Scientist: The target is the ribonuclease P protein component from Chloroflexota.
Target sequence: MKKELRIRKPLDFSHVYTNGRSWVNGLLVLKALHVDNSHESRFGFTVARRTGNTVVRNTVKRRLRESVRHTLVKDGWDMIFVARQKAAVVSYQELRDAVQSILSKANLLTIDRQEKT
Starting nanobody, numbered sequentially along the chain: QVKLEESGGGSVQTGGSLRLTCAASGRTFDIFVMGWFRQAPGKEREFVSGIDLIRGSTGYADSVKGRFTISRDNAKNTVDLQMNSLKPEDTAIYYCAAGDVDATLRRPKDMDYWGQGTQVTVSS

Computed backbone of the complex, before any changes:
């Protein structure tokens, strides 16, 4: 299975934070910035500080990353997912549903396989 | 790591104005609320004003409402506090603070990051 592409550079994170749009639901914040339709989308993952200790936050981040990896999304975007405090106490399925919901709100879901360019 | 730096403090006479600026730097992705707290000698740190960086809503302590205005500049990652009609009781150290998406603006314990503080002195 192909691993998702990650946003690596601090400047690229900053561009999304500064210039992107934001969506919120009960479990997540999504910040997303359109970059270029010819490139695969890239992902960042963070967890709210109040979620718990390092072990808890790492577990939530891992579940969040896995949820996004199994979701078909449009190409051409840099997307940062922030797990809110409540994400630590919900089931994995509830987290997956929240990922689907916030991507739907942002109109970033696709029903078809993303094409490479 | 997030760093908050205040500027704009100083001395002014009663009725005067000051503008405080808080600049956030570093990895600011965890910052979703920003605000100002103040502490006078011998008193507890108290909420002055805050802003939700996602929804844009603002809050003010009753003692400053109508005199102080909080605003943000997304491009500069700054939050400003315009303080008008200053009174001697506004004399305090003013601290910038920031918290995550679940922080309650009015609660100091919810804030994850704090600036060093800037002195505001209002003389009679």
């Amino acid at each position: 299975m192909k691993k998702e592409l990650r946003i690596r550079k601090p400047l690229d994170f900053s561009h999304v934070y500064t210039n992107g749009r934001s969506w919120v639901n009960g479990l997540l914040v999504l910040k997303a910035l359109h970059v270029d339709n010819s490139h695969e989308s890239r992902f960042g993952f963070t967890v709210a500080r109040r979620t718990g200790n390092t072990v808890v936050r790492n577990t939530v981040k891992r579940r969040l990353r896995e949820s996004v990896r199994h979701t078909l999304v449009k190409d051409g975007w840099d997307m940062i997912f922030v797990a809110r405090q409540k994400a630590a106490v919900v089931s994995y399925q509830e987290l997956r549903d929240a990922v689907q919901s916030i991507l739907s709100k942002a109109n970033l879901l696709t029903i078809d396989r993303q094409e490479k360019t | 790591q997030v760093k908050l730096e205040e500027s704009g403090g100083g001395s002014v006479q009663t009725g005067g104005s000051l503008r405080l600026t808080c600049a956030a730097s570093g990895r600011t992705f965890d910052i979703f609320v920003m605000g100002w707290f103040r502490q006078a000698p011998g008193k507890e740190r108290e909420f002055v004003s805050g802003i939700d960086l996602i929804r844009g809503s603002t809050g003010y302590a009753d003692s400053v409402k109508g005199r102080f205005t909080i605003s943000r500049d997304n491009a500069k990652n700054t939050v400003d506090l315009q303080m008008n009609s200053l009174k001697p009781e506004d004399t305090a150290i003013y601290y910038c603070a920031a918290g995550d998406v679940d922080a309650t603006l009015r609660r100091p314990k919810d804030m994850d990051y704090w600036g060093q503080g800037t002195q505001v002195t209002v003389s009679s």
Every gain, loss or tie discussed here is a computed estimate, as are the structures; none has been measured. The first variant is I31V, in CDR1. What does Ile31 do, and what happens with valine?

Colleague: In the starting design, Ile31 makes a hydrogen bond through its backbone to the target's Tyr17. The variant is predicted to bind about as well as the starting design, which remains the best design so far. Val31 keeps that backbone bond. Probably the swap matters little because the contact doesn't depend on the side chain, and both side chains are greasy and similar in size.

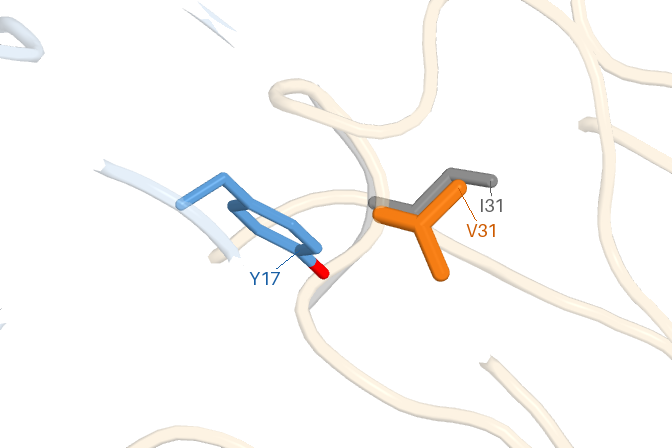
Close-up of I31V near the target's Tyr17, with the old side chain in gray, the new one in orange and the target's residues in blue. Dashes in these pictures mark polar contacts in a single prediction; only those that persist from model to model count as bonds in the text.

Scientist: Next is M111Y, in CDR3. Met111 has no lasting contact with the target. Does an aromatic ring change that?

Colleague: It doesn't, and predicted affinity is essentially unchanged, so the starting design is kept. Tyr111 finds no lasting partner on the target either. A ring can only help if it has something to rest against, which is probably why the mutation is neutral.

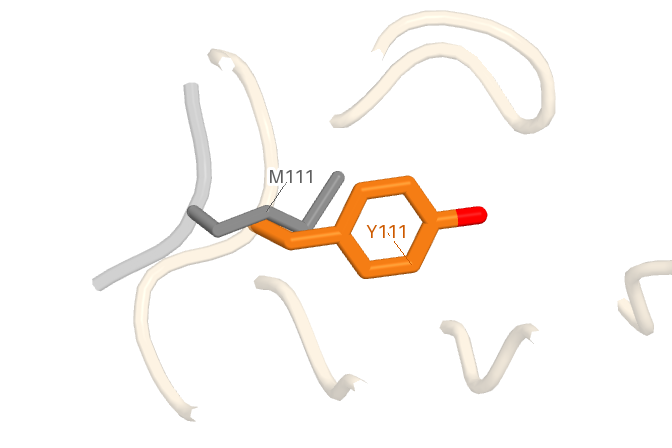
Close-up of M111Y, with no target residue close enough to be drawn.

Scientist: Then D102S, also in CDR3. Asp102 looks busy: it forms a salt bridge with the target's Arg84, and its side chain hydrogen-bonds to the backbone of Gln85. How does serine do?

Colleague: This variant is expected to be a weaker binder than the best design so far, and it is dropped. The position of Ser102 isn't predicted reliably, so its new contacts can't be read. What is certain is that serine carries no charge, so it cannot form the salt bridge with Arg84. That loss is the likely reason.

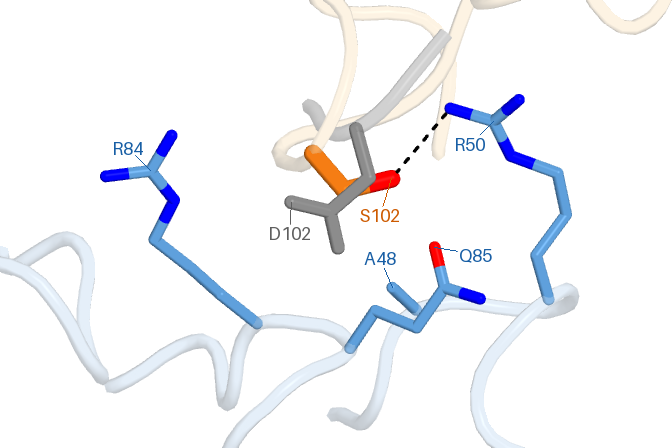
Close-up of D102S, with the target's Ala48, Arg50, Arg84 and Gln85 drawn.

Scientist: Now R55D, in CDR2. Arg55 only grazes the target's Val24. What does a shorter, negative side chain do there?

Colleague: The mutation is predicted to weaken binding, and the starting design stays in place. The model doesn't settle where Asp55 sits, and the old contact was too slight to account for the drop. The contacts leave this result unexplained.

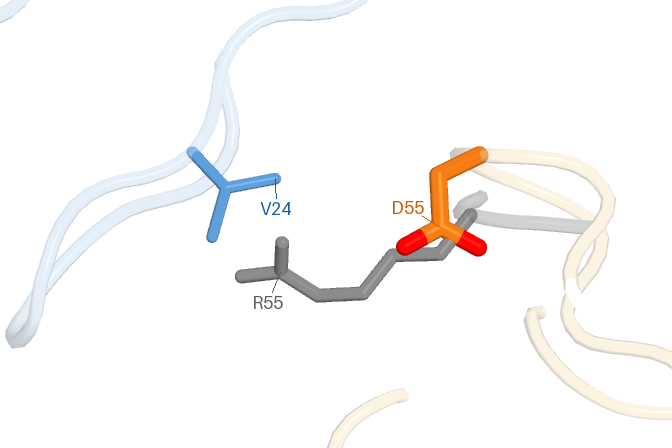
Close-up of R55D beside the target's Val24.

Scientist: The next variant has two mutations, D102K/D112T. Asp102 has the salt bridge and hydrogen bond described above, and Asp112 lies against the target's Arg49. What does the pair do?

Colleague: It ranks lower than the best design so far and isn't carried forward. Neither new side chain is placed with confidence. Lys102 would bring a positive charge towards Arg84, where an attraction used to be, and that may well hurt. Still, the two mutations came together, so their shares can't be separated. D102S only shows that position 102 is sensitive by itself.

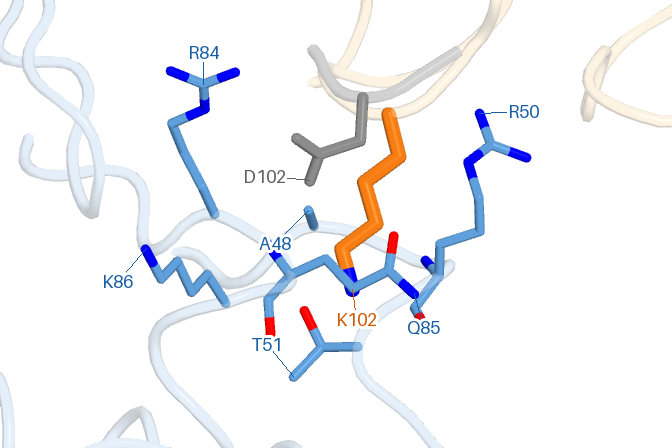
Close-up of D102K laid onto the earlier design's pose, with the target's Ala48, Arg50, Thr51, Arg84, Gln85 and Lys86 drawn.

Scientist: K109E reverses a charge in CDR3. Lys109 comes only marginally near the target's Arg50. Does a negative charge find a partner there?

Colleague: Not in the model. The variant comes out level with the starting design, which remains the reference. Glu109 makes no lasting contact, and some of the neighbouring contacts with Arg49 loosen. Position 109 probably sits too far out for its charge to count for much.

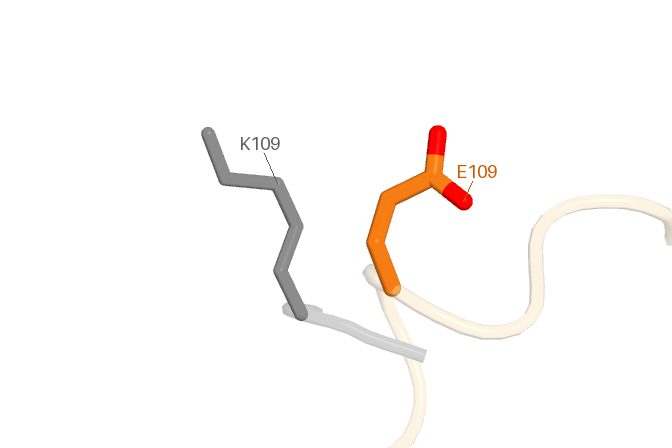
Close-up of K109E, with no target residue close enough to be drawn.

Scientist: T28D goes back to CDR1. Thr28 has a faint contact with the target's Tyr17. What does aspartate do?

Colleague: Predicted affinity barely moves, and the best design so far is unchanged. Asp28 has no lasting contact of its own. Nearby, the binder's Phe32 shifts towards Tyr17 and away from Val29 and Lys31. Since threonine was contributing so little, there was probably little to lose.

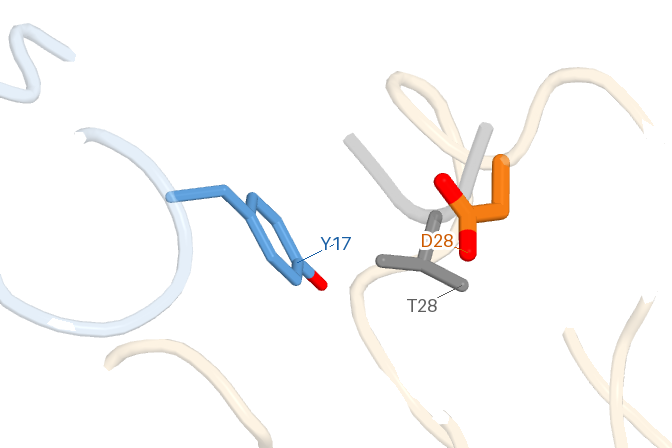
Close-up of T28D beside the target's Tyr17.

Scientist: I54R puts a long, charged side chain in CDR2. Ile54 sits against the target's Val29. Is arginine tolerated?

Colleague: The variant is inferior by the score, so isoleucine stays. Arg54 has no dependable position in the model. The likely trouble is polarity: the surroundings include Val24 and Val29, which offer a charged group nothing, and Lys31, which has the same charge.

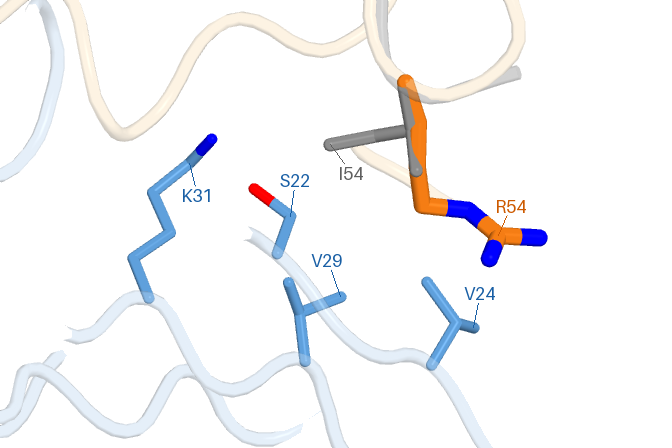
Close-up of I54R laid onto the earlier design's pose, with the target's Ser22, Val24, Val29 and Lys31 drawn.

Scientist: Back to position 28, this time with T28I. Threonine has that faint contact with Tyr17. What about a greasy side chain?

Colleague: This one is predicted to strengthen binding, and it becomes the best design so far. Ile28 now nestles against both Ser14 and Tyr17 of the target. A few contacts elsewhere are lost, including Phe32 with Val29, yet the balance is favourable. The larger, greasier side chain probably covers more of Tyr17's ring than threonine could.

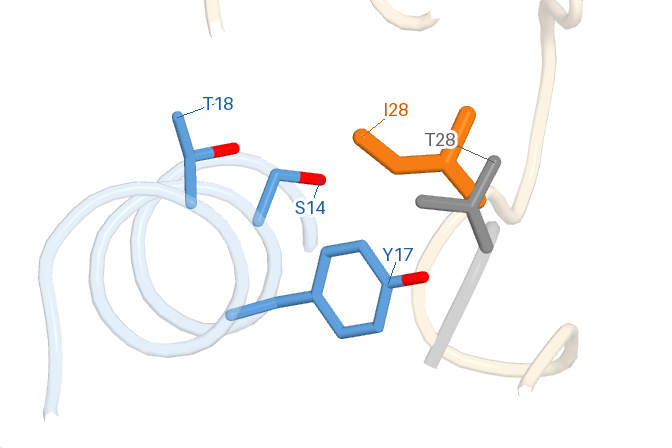
Close-up of T28I, with the target's Ser14, Tyr17 and Thr18 drawn.

Scientist: With Ile28 in place, I54V trims a CDR2 side chain. In this design Ile54 touches Ser22, Val24, Val29 and Lys31, but all of them lightly. Does the smaller valine lose out?

Colleague: No, the variant ranks higher and replaces the best design so far. Val54 settles firmly against Val24 and Val29. Valine keeps the position greasy, and its smaller size may simply suit this patch better.

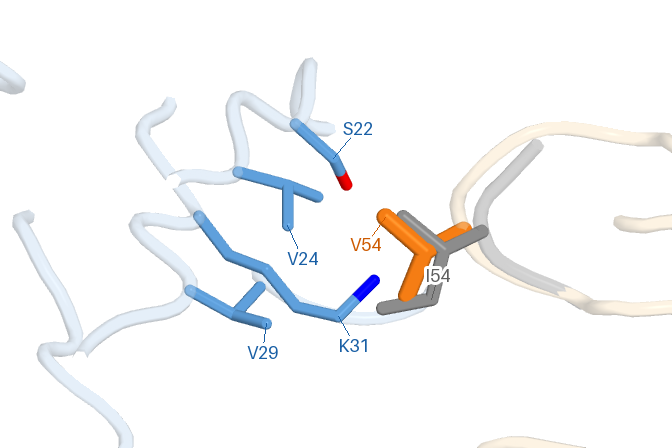
Close-up of I54V, with the target's Ser22, Val24, Val29 and Lys31 drawn.

Scientist: Now G26S/A103Q, built on the design with Ile28 and Val54. Gly26, in CDR1, has no lasting contact, and Ala103, in CDR3, just brushes the target's Arg50. What happens?

Colleague: Predicted affinity decreases by a large margin, and the pair is rejected. Neither Ser26 nor Gln103 is placed reliably. Both mutations add bulk where there was almost none, which might disturb the loops, but the contacts don't show it, and nothing here says which mutation is responsible.

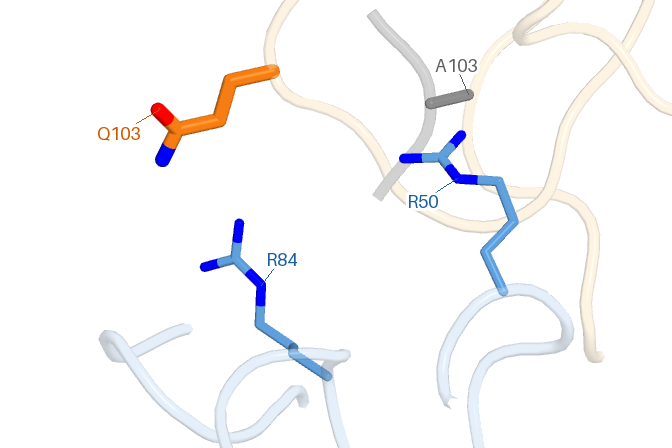
Close-up of A103Q laid onto the earlier design's pose, with the target's Arg50 and Arg84 drawn.

Scientist: Another pair, D30R/R55E. Asp30, in CDR1, has no lasting contact. Arg55 now rests on Val24, but its positive charge lies close to the target's Arg84. What does swapping the charges do?

Colleague: The double variant is superior by the score and becomes the best design so far. The side chain of Arg30 hydrogen-bonds to the backbone of the target's Val47, although it also sits near the like-charged Arg49. Glu55 keeps the contact with Val24 and removes the like charge near Arg84. Either change could plausibly help, but they were only tried together. Remember too that R55D was unfavourable in the starting design, so a negative charge alone isn't a sufficient explanation.

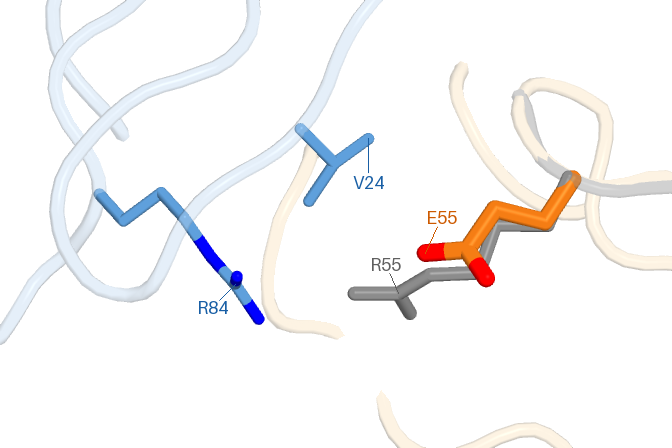
Close-up of R55E, with the target's Val24 and Arg84 drawn.

Scientist: I28T/R30I changes two CDR1 positions in that design. Ile28 lies against Ser14 and Tyr17, and Arg30 holds the backbone of Val47. What is the effect?

Colleague: The variant is expected to be a much weaker binder, so Ile28 and Arg30 stay. Thr28 is back to a faint contact with Tyr17, and Ile30 has no lasting contact. Isoleucine has no polar side-chain group, so it cannot replace Arg30's hydrogen bond. The greasy contact at 28 shrinks as well, and the two losses can't be weighed separately.

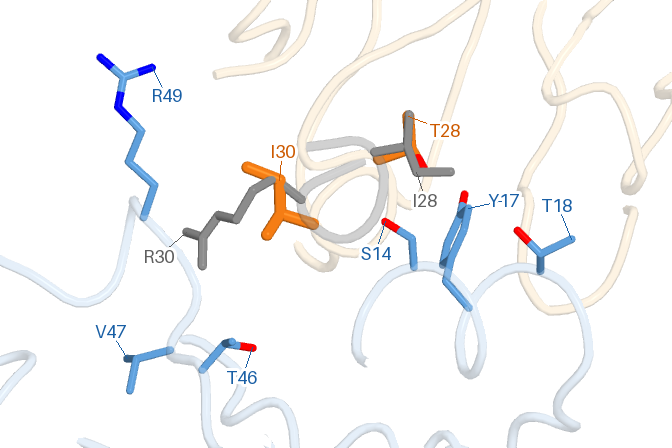
Close-up of I28T/R30I, with the target's Ser14, Tyr17, Thr18, Thr46, Val47 and Arg49 drawn.

Scientist: I31V/M111Y combines two mutations already seen singly. Ile31 still has its backbone bond to Tyr17, and Met111 still touches nothing for long. Do they behave differently in the improved design?

Colleague: The pair is predicted to make no real difference, and the best design so far stands. Val31 keeps the backbone bond, and Tyr111 remains without a lasting partner. The binder's Asp110 gains a salt bridge with Arg50, but the ranking doesn't reflect it.

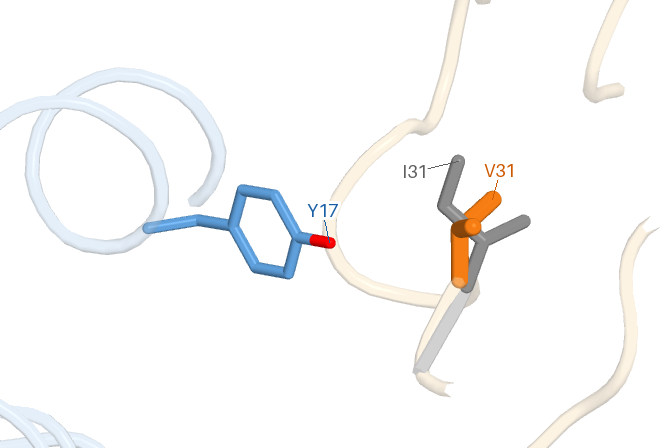
Close-up of I31V from the I31V/M111Y variant, beside the target's Tyr17.

Scientist: And I31V alone, in this same design, where Ile31 has the same backbone bond?

Colleague: Again it ranks about level, so isoleucine is kept. The bond to Tyr17 persists with Val31, which fits the earlier inference that the backbone does the work here.

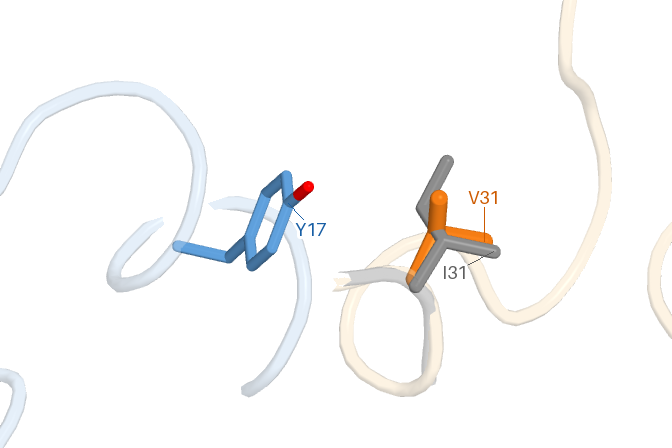
Close-up of I31V as a single mutation, beside the target's Tyr17.

Scientist: P108L is in CDR3. Pro108 has no lasting contact with the target. Does leucine reach anything?

Colleague: It doesn't, and the predicted strength is much the same, so the best design so far is retained. Asp110 leans a little more on Arg50, without visible benefit. A greasy side chain with no target surface to cover probably has little to offer.

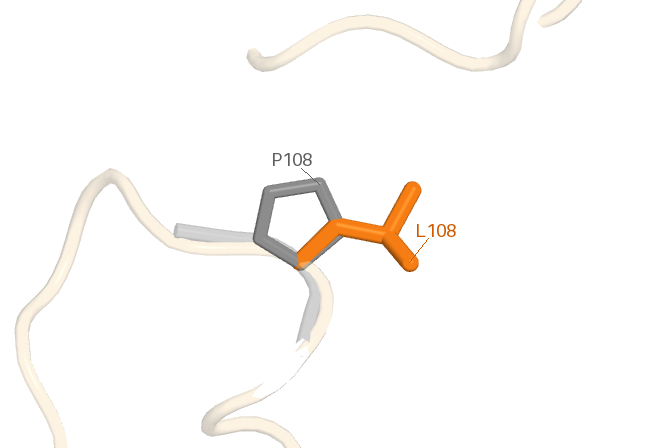
Close-up of P108L, with no target residue close enough to be drawn.

Scientist: Then F32E/D110R. Phe32, in CDR1, covers the target's Val29, Lys31 and Val82, while Asp110, in CDR3, hydrogen-bonds through its backbone to Arg50. What do these two do?

Colleague: Together they are predicted to weaken binding severely, and the variant is discarded. Neither new side chain has a trustworthy position. Glutamate lacks the greasy ring that covered the two valines, a likely part of the loss, while Arg110 adds a positive charge near Arg50. The contributions can't be divided.

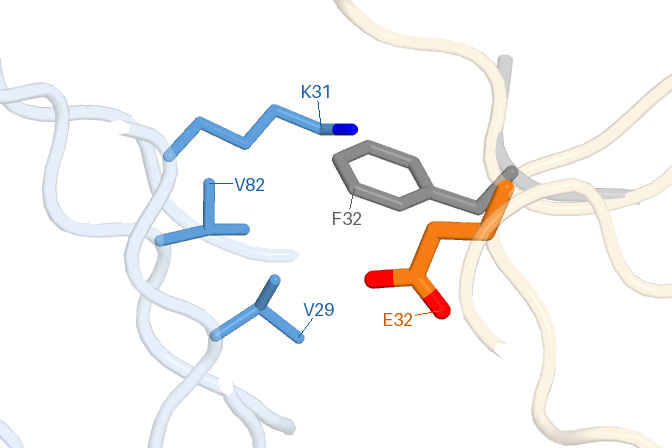
Close-up of F32E laid onto the earlier design's pose, with the target's Val29, Lys31 and Val82 drawn.

Scientist: Which design is the overall best?

Colleague: The one carrying T28I, I54V and D30R/R55E. It ranks far higher than the starting design, though its modelled interface is only moderately confident.
Final sequence: QVKLEESGGGSVQTGGSLRLTCAASGRIFRIFVMGWFRQAPGKEREFVSGIDLVEGSTGYADSVKGRFTISRDNAKNTVDLQMNSLKPEDTAIYYCAAGDVDATLRRPKDMDYWGQGTQVTVSS

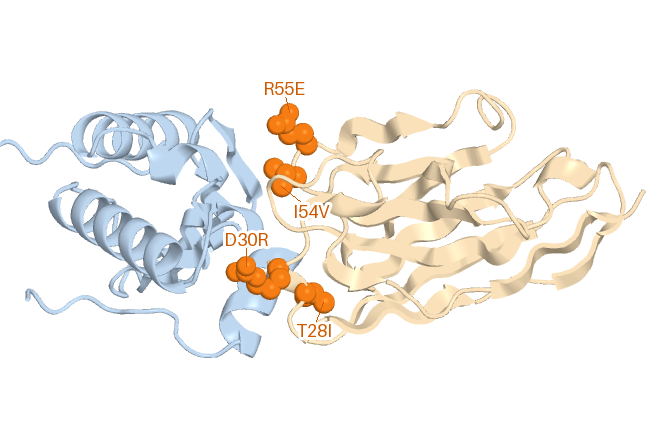
The whole final complex, with the target in pale blue, the binder in pale orange and the side chains that differ from the start as orange spheres.

Scientist: So what does this target want from a binder?

Colleague: The predictions favor greasy side chains in CDR1 and CDR2, and acids in CDR3. Isoleucine at 28 suits Ser14 and Tyr17 better than threonine. Phe29 reaches Pro10, Phe13, Ser14 and Tyr17, and Phe32 covers Val29, Lys31 and Val82; Phe29 was never varied, and Phe32 only alongside D110R. At 54, valine ranks above isoleucine, and arginine is best avoided.

Arg30 and Glu55 look favourable as a pair, with their separate shares unknown; aspartate at 55 did poorly in the starting design. In CDR3, the clearest need is an acid at 102, facing Arg84 and Gln85. Asp100, near Arg49, and Asp112, which pairs with Arg50 in the final model, fit the same pattern, but neither was tested alone.

Position 31 accepts isoleucine or valine, and 108, 109 and 111 tolerate the changes tried, so they offer little leverage. The predictions advise against G26S and A103Q together, without saying which one does the harm.